# Designing a minibinder against a Prevotellaceae tetratricopeptide repeat protein

The target was a tetratricopeptide repeat protein from Prevotellaceae.

Target sequence: MFRNLLYILLISVLPACAWQPEKQHNDSEQLGKAIEYFQSEKYHEAMIIFRQLDKTYRLNPRFKAYLGVCFYYEWDYEKAAAHLDESIPQLRSFAPHERSFYYYADAESHFNLKQYAEAIPLYEMMLTVCYPNERAEALFKLGLCYAFTNKWNNSYDYLTSSLAYYETFDNSRQKARISQIKNMIGGCMQHLDLENDTINGTNIFNIYTR

Starting binder sequence: MTKKELAEKLASKFKDEAKLLEYLSGKIPIVIVNLDGEDYETTAIIEKVDDPDYRLKIQFMDDGTIKVSVKEA

This is the structural model for those sequences.
């Protein structure tokens, strides 16, 4: 996914800066420098340029999204989520796979803030536009988010889907994750059995409060 | 404060997630806190402590551990 971000950044901004007077030519050079900084993991340096470009090209939401991605790589998940939450609604006309990365980075930012309910719709949006070989991880994260918010049926469904995609696309490379997900599916089934016992009058509260 | 003490304090932020993963997996997860490139293992479930001085990256590892990587804000 990191290499896809580099391609998305390069492709996304070149037309916005090309074929303009001398000011636009300088902004294209600055953009190239910011991309170089980003590729070298110099996110603060890249952000200085992206912040200026965001001010200059206010109708282009990409530069605010780029700032959010820089904050995401800096583990500043509060600022990442703030920038990406603002910019994502303005990206609907953008290429589907470019949007999938912004949904991923925003969802991951909320996830690291333990904002699982906020992350859920973003991972779900990612699934509508990502490549099939990218689905397994997003589905796994959704399984976790729903478990952490006590939505056990949804957790079971997403973990089951995640397992199917890992087995299809990554079976030899993800044996440990596949085994982990199988155990988690079993845990979801046990929890759902306990909820059925509570519905039928069995008090399971004493099991959890010990 | 030692790095080990800091690692234990930071791991406590994920107590509820560790308990839920224990329930789902049937095993008490090891919380690994990465400070300055060094890994610190904890198995203790500690009271939650908020600490705004740190940016925390959480990874739910495929071996069942919770890895917490730390940067200063």
């Amino acid at each position: 996914m990191f290499r896809n971000l580099l391609y998305i950044l390069l492709i996304s901004v070149l037309p916005a800066c090309a074929w303009q007077p001398e000011k636009q030519h300088n902004d294209s050079e600055q953009l190239g420098k910011a991309i170089e900084y980003f590729q070298s993991e110099k996110y603060h340096e890249a952000m200085i340029i992206f912040r200026q470009l965001d001010k200059t090209y206010r109708l282009n939401p990409r530069f605010k999204a780029y700032l959010g991605v820089c904050f995401y790589y800096e583990w500043d998940y509060e600022k990442a989520a703030a920038h990406l939450d603002e910019s994502i609604p303005q990206l609907r006309s953008f290429a589907p796979h470019e949007r999938s990365f912004y949904y991923y980075a925003d969802a991951e930012s909320h996830f690291n803030l333990k904002q699982y309910a906020e992350a859920i719709p973003l991972y779900e949006m990612m699934l509508t536009v990502c490549y099939p070989n990218e689905r397994a991880e997003a589905l796994f994260k959704l399984g976790l988010c729903y478990a952490f918010t006590n939505k056990w049926n949804n957790s079971y469904d997403y973990l089951t889907s995640s397992l199917a995609y890992y087995e299809t696309f990554d079976n030899s490379r993800q044996k440990a994750r596949i085994s982990q997900i199988k155990n988690m599916i079993g845990g979801c089934m046990q929890h759902l059995d306990l909820e059925n016992d509570t519905i039928n009058g069995t008090n399971i509260f004493n099991i959890y409060t010990r | 404060m030692t790095k080990k003490e800091l690692a234990e304090k930071l791991a406590s932020k994920f107590k509820d997630e560790a308990k839920l993963l224990e329930y789902l997996s049937g095993k008490i997860p090891i919380v690994i806190v990465n400070l300055d490139g060094e890994d610190y293992e904890t198995t203790a479930i500690i009271e939650k402590v908020d600490d705004p001085d740190y940016r925390l990256k959480i990874q739910f590892m495929d071996d069942g551990t919770i890895k917490v990587s730390v940067k200063e804000a």

Binding was never measured; every structure and outcome here is a computed prediction.

Design 1 made the change L24M in the binder's first helix, where Leu24 lay against the target's Trp152, Met184, Gly187 and Cys188. Predicted affinity was lower, and no reliable binding arrangement emerged. Methionine is also hydrophobic, but this patch may prefer leucine's compact, branched shape.

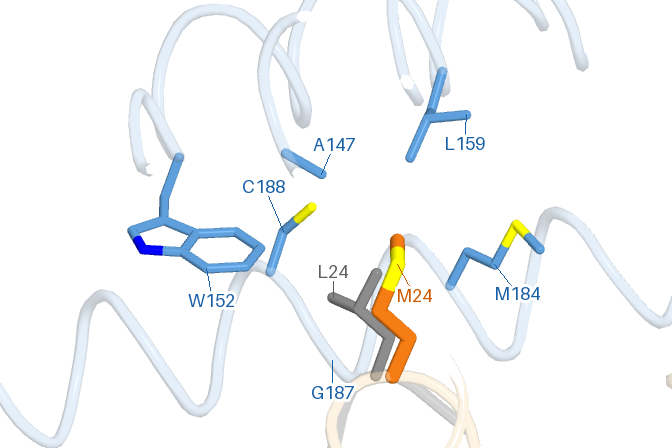
L24M near target Trp152, Met184 and Cys188, with the old side chain gray, the new one orange and target residues blue. The close-ups each come from a single predicted structure, whose polar contacts are dashed; the text follows the consensus of the predictions, so the two can differ.

Design 2 tested Y23I in the same helix, replacing a tyrosine that rested on the target's His191. Predicted affinity was much higher, and this became the working design. Ile23 settled against target Trp152, while binder Leu24 lost touch with Gly187. An aliphatic side chain on the broad indole ring probably gave better hydrophobic burial.

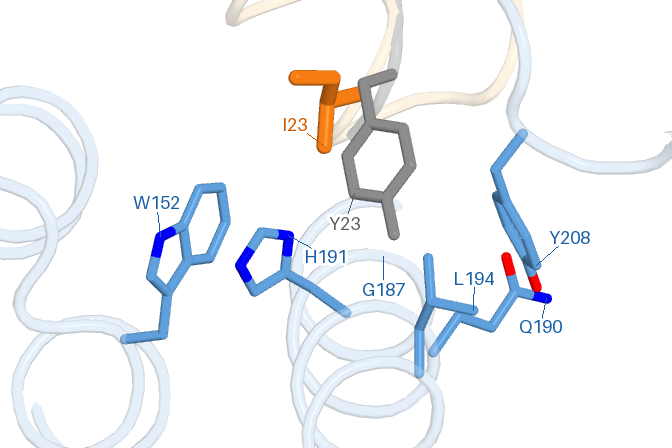
Y23I beside target Trp152 and His191.

Design 3 introduced K13R, also in the first helix. Binder Lys13 made a backbone hydrogen bond to target Lys114. The change gave lower predicted affinity and was dropped. Arg13 kept the same bond, so the contacts did not explain the loss.

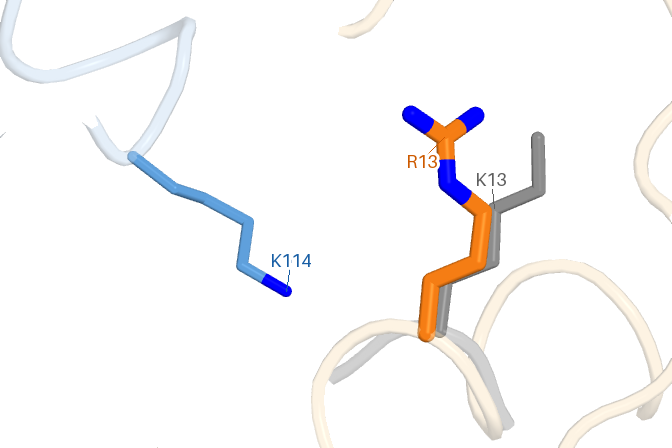
K13R beside target Lys114.

Design 4 carried K57V in the binder's third strand, where Lys57 lay across target Trp75 and Tyr77. Predicted affinity was far lower, and the complex could not be modelled with confidence. Lysine's long, flexible chain can cover aromatic rings that valine is probably too short to reach.

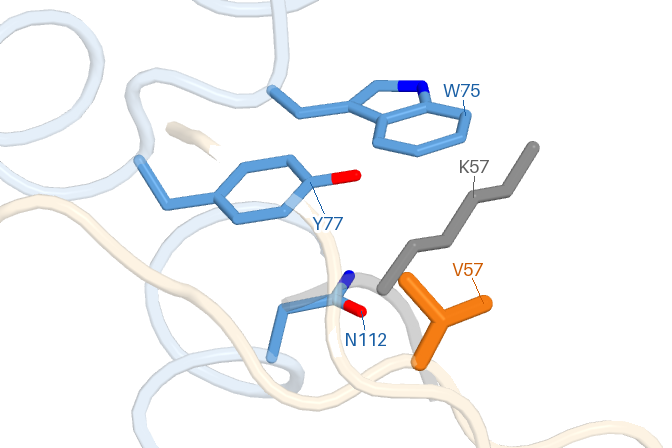
K57V overlaid on the earlier complex, near target Trp75 and Tyr77.

Design 5 made the change E17Q. In the binder's first helix, Glu17 formed a salt bridge with target Lys114, hydrogen-bonded to Tyr116 and touched Phe148. The result was much lower predicted affinity, with no dependable placement of the binder. Glutamine keeps roughly the same shape without the charge, suggesting that the salt bridge mattered.

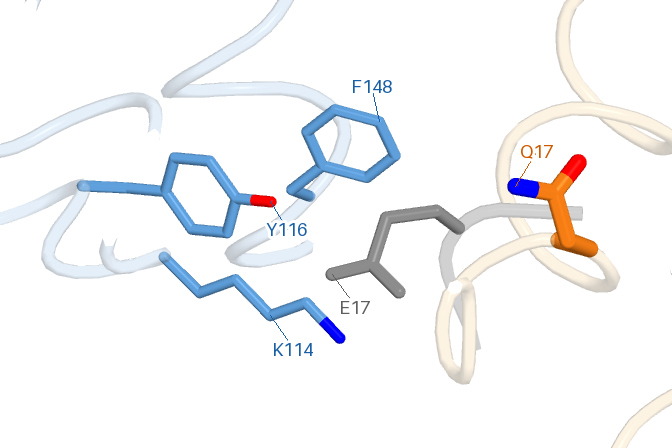
E17Q near target Lys114, Tyr116 and Phe148.

Design 6 combined K13R+L20K+I46F+E47D. Binder Lys13 made its backbone bond to target Lys114, and Leu20, in the same helix, touched Ala147, Phe148 and Trp152. The binder's loop residues Ile46 and Glu47 had no lasting contacts. Predicted affinity was higher, and all four changes entered the working design.

Lys20 stayed against Phe148 and Trp152 and added a hydrogen bond to target Asn150, while binder Ile23 picked up His191. Arg13 kept its bond but brought its positive charge close to Lys114, and Phe46 and Asp47 made no steady contact. Lysine's hydrocarbon stem and polar tip plausibly suited the edge of the aromatic patch, although no single change could be credited.

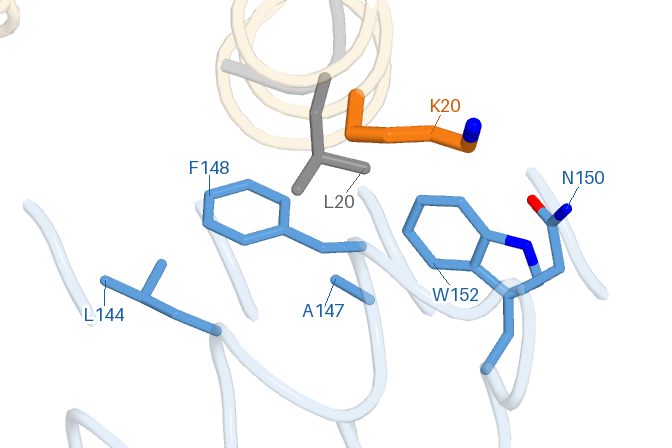
L20K near target Phe148, Asn150 and Trp152.

Design 7 tested F60L in the third strand. Binder Phe60 sat among target Phe111, Leu144 and Phe148, with a backbone hydrogen bond to Arg177. Predicted affinity was far lower, and the binding arrangement became uncertain. Leucine probably could not replace the flat ring in this hydrophobic pocket.

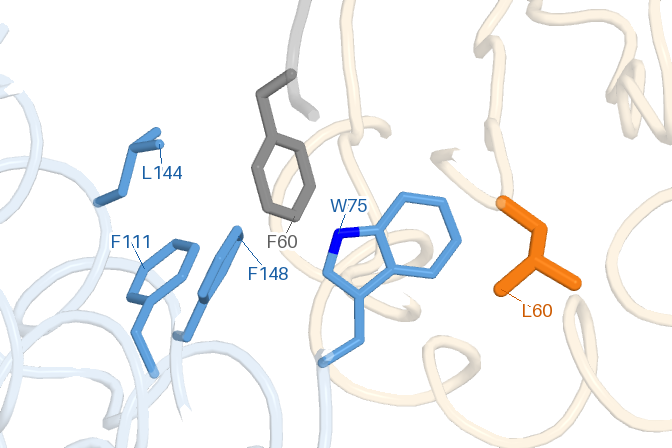
F60L overlaid on the earlier complex, near target Phe111, Leu144 and Phe148.

Design 8 combined L24Y+K57R+F60Y+K71Y. Binder Leu24 touched target Trp152 and Met184, Phe60 occupied its pocket, and both Lys57 and the fourth strand's Lys71 leaned on Trp75. Together the changes gave much lower predicted affinity. The binder sat differently, with Tyr24 against target Leu144 and Gln180, and Arg57, Tyr60 and Tyr71 making no persistent contacts. Bulkier side chains may have prevented the earlier fit, but their effects could not be separated.

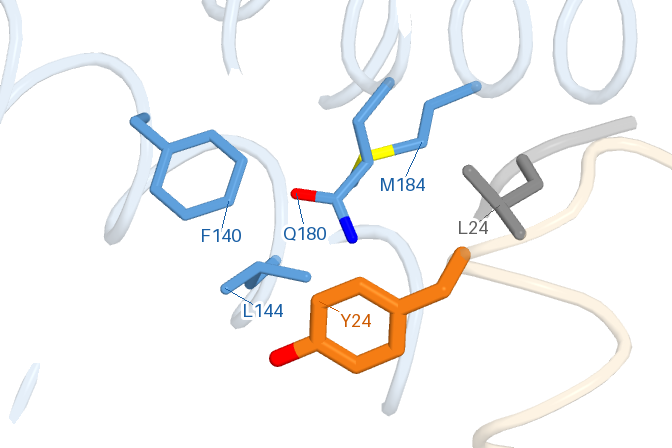
L24Y near target Leu144 and Gln180, with the previous binder overlaid on the new arrangement.

Design 9 introduced K20Y+F60R+D62N+K71I. Binder Lys20 touched target Phe148, Trp152 and Asn150, Phe60 filled its pocket, the loop residue Asp62 lay against Ala176 and Arg177, and Lys71 met Trp75. Predicted affinity was far lower, and no convincing complex formed. Putting a charge into the hydrophobic pocket was a likely cause, though the other changes may have contributed.

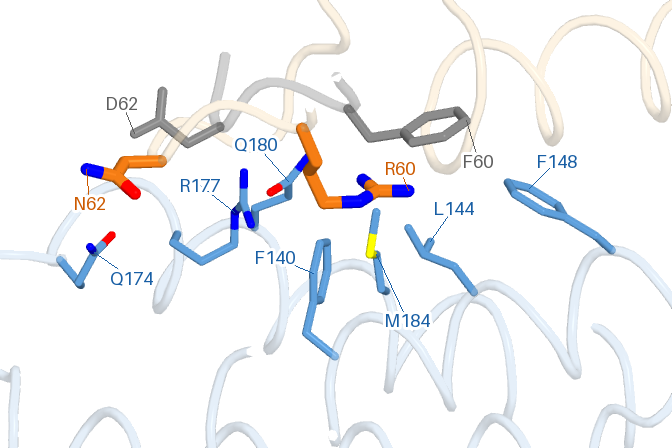
F60R and D62N overlaid on the earlier complex, near target Leu144, Phe148 and Arg177.

Design 10 made the change A44P in a binder loop, where Ala44 had no regular contact with the target. Predicted affinity came out higher, and the proline joined the working design. Pro44 made no steady contact either, but binder Lys57 regained a contact with target Tyr77 that had lapsed along the way. Proline restricts the backbone and may have helped indirectly by stiffening the loop.

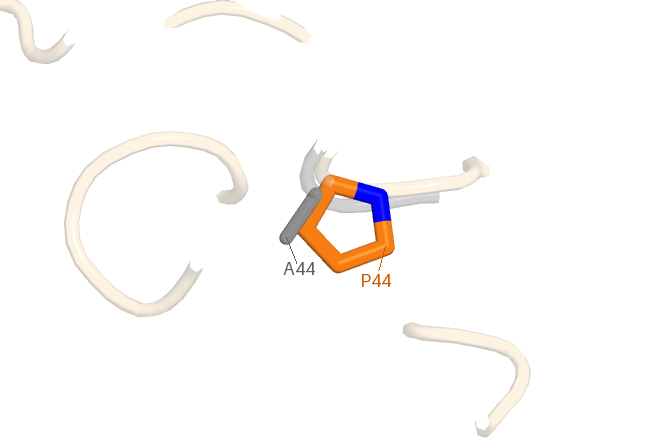
A44P, with no target residue close enough to show.

Design 11 combined E17M+L56M+F60L+D62E. Binder Glu17 bonded to target Lys114 and Tyr116, the third strand's Leu56 only grazed Tyr77 and Asn112, Phe60 held its pocket, and Asp62 touched Ala176 and Arg177. The combination had much lower predicted affinity and no trustworthy docked structure. F60L and the loss of Glu17's charge had each been costly alone, so little could be inferred about the other changes.

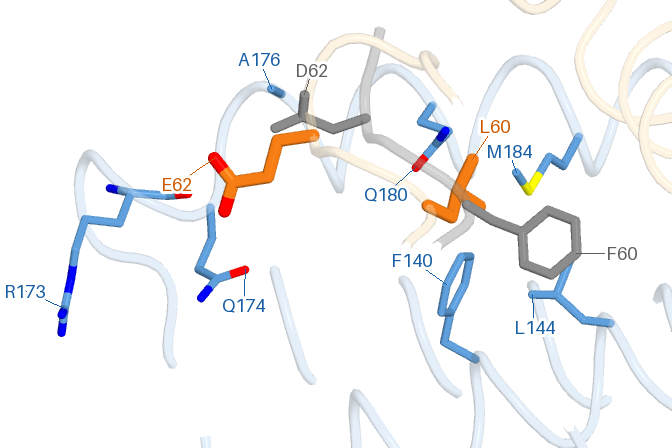
F60L and D62E near target Leu144, Ala176 and Gln180.

Design 12 tested K71M. In the working design, binder Lys71 formed a salt bridge with target Glu74 as well as resting on Trp75. Predicted affinity was far lower, leaving the binder's position unresolved. Methionine offers a similarly long chain without the charge, which pointed to a role for the ion pair.

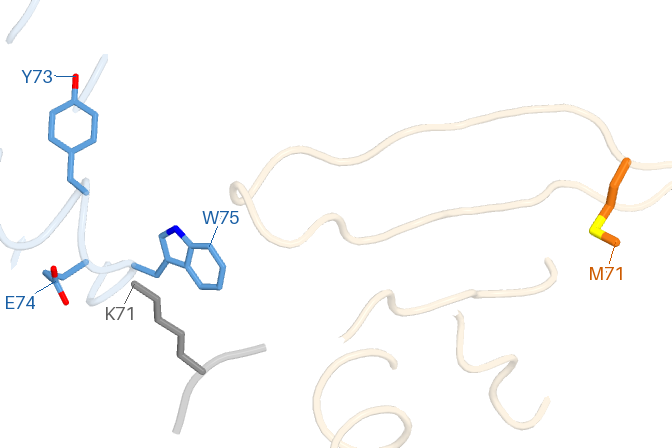
K71M overlaid on the earlier complex, near target Glu74 and Trp75.

Design 13 carried F14S in the first helix, where binder Phe14 lay against target Lys114. Much lower predicted affinity followed, without a well-defined complex. Small, polar serine probably could not cover the lysine's hydrocarbon stem, and may also have weakened the binder's own packing.

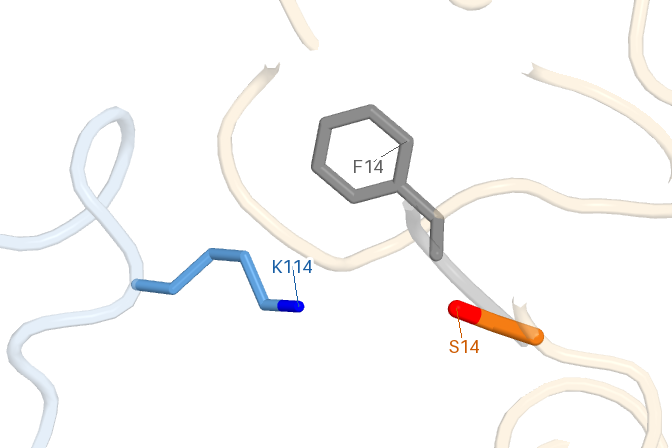
F14S overlaid on the earlier complex, beside target Lys114.

Design 14 introduced K71E, at the binder lysine that paired with target Glu74 and touched Trp75. Predicted affinity was far lower, and the binder found no reliable position. Glutamate would repel Glu74, but neutral methionine had also been costly, so losing the positive charge may have been enough.

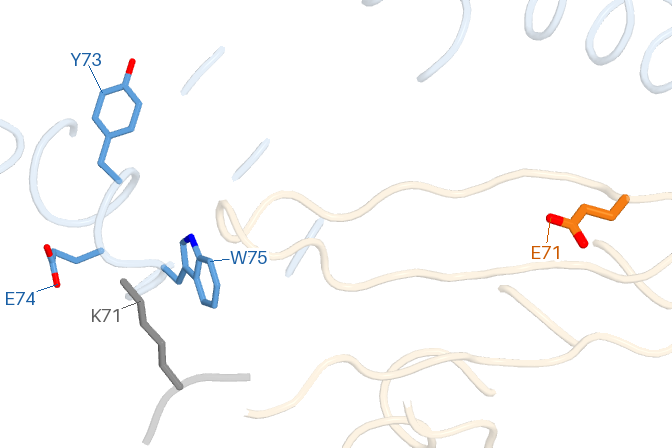
K71E overlaid on the earlier complex, near target Glu74 and Trp75.

Design 15 combined E17Y+K20W+R55H+D62I. Binder Glu17 bonded to target Lys114 and Tyr116, Lys20 reached Asn150 across Phe148 and Trp152, and Asp62 touched Ala176 and Arg177. In the third strand, Arg55 hydrogen-bonded to the backbone of target Glu74 and lay against Trp75 and Asp76. Predicted affinity was much lower, and the model gave no credible complex. Losing Glu17's charge again could account for this, though crowding by the new rings was also possible.

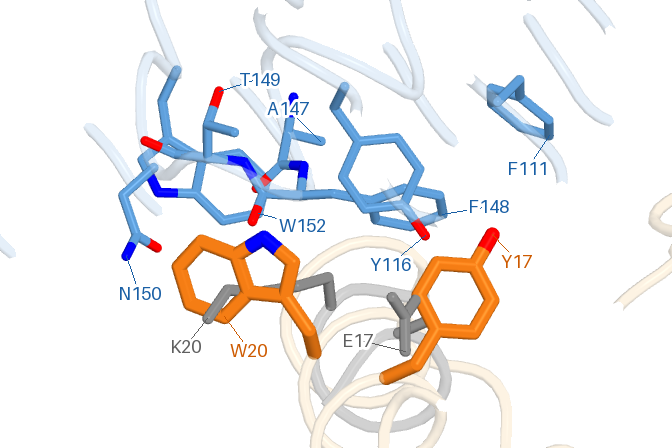
K20W and E17Y overlaid on the earlier complex, near target Tyr116, Phe148 and Trp152.

The best overall was design 10, carrying K13R+L20K+Y23I+A44P+I46F+E47D. Its interface was modelled with confidence, and its predicted affinity was much higher than that of the starting binder.

Final binder sequence: MTKKELAEKLASRFKDEAKKLEILSGKIPIVIVNLDGEDYETTPIFDKVDDPDYRLKIQFMDDGTIKVSVKEA

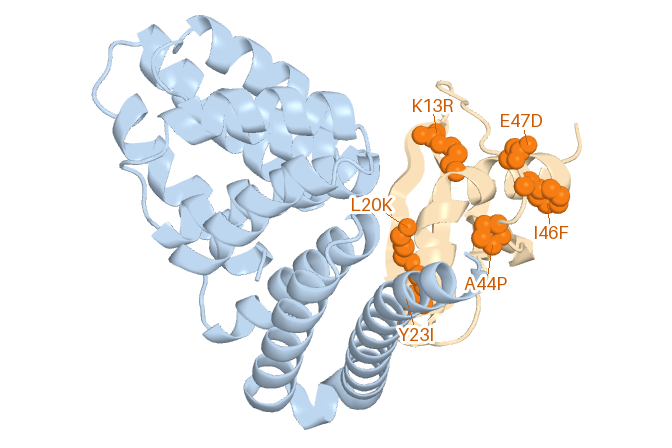
The final complex, with the target pale blue, the binder pale orange and the changed side chains as orange spheres.

The predictions favored a binder with closely fitting hydrophobic side chains: Phe60 among target Phe111, Leu144 and Phe148, Ile23 and Leu24 against target Trp152, and Phe14 against target Lys114. They also favored complementary charges, with binder Glu17 facing target Lys114 and binder Lys71 facing target Glu74. Binder Lys57 supplied a long chain across target Trp75 and Tyr77, and backbone hydrogen bonds tied binder positions 58, 60 and 61 to target Asn112, Arg177 and Gln180.

Proline was favored in the binder loop at 44, while lysine at 20 was supported only as part of a combination. The changes to avoid, on these predictions, were removing the charge at binder position 17 or 71, shrinking the side chain at 14, 57 or 60, and replacing Leu24 with a longer residue.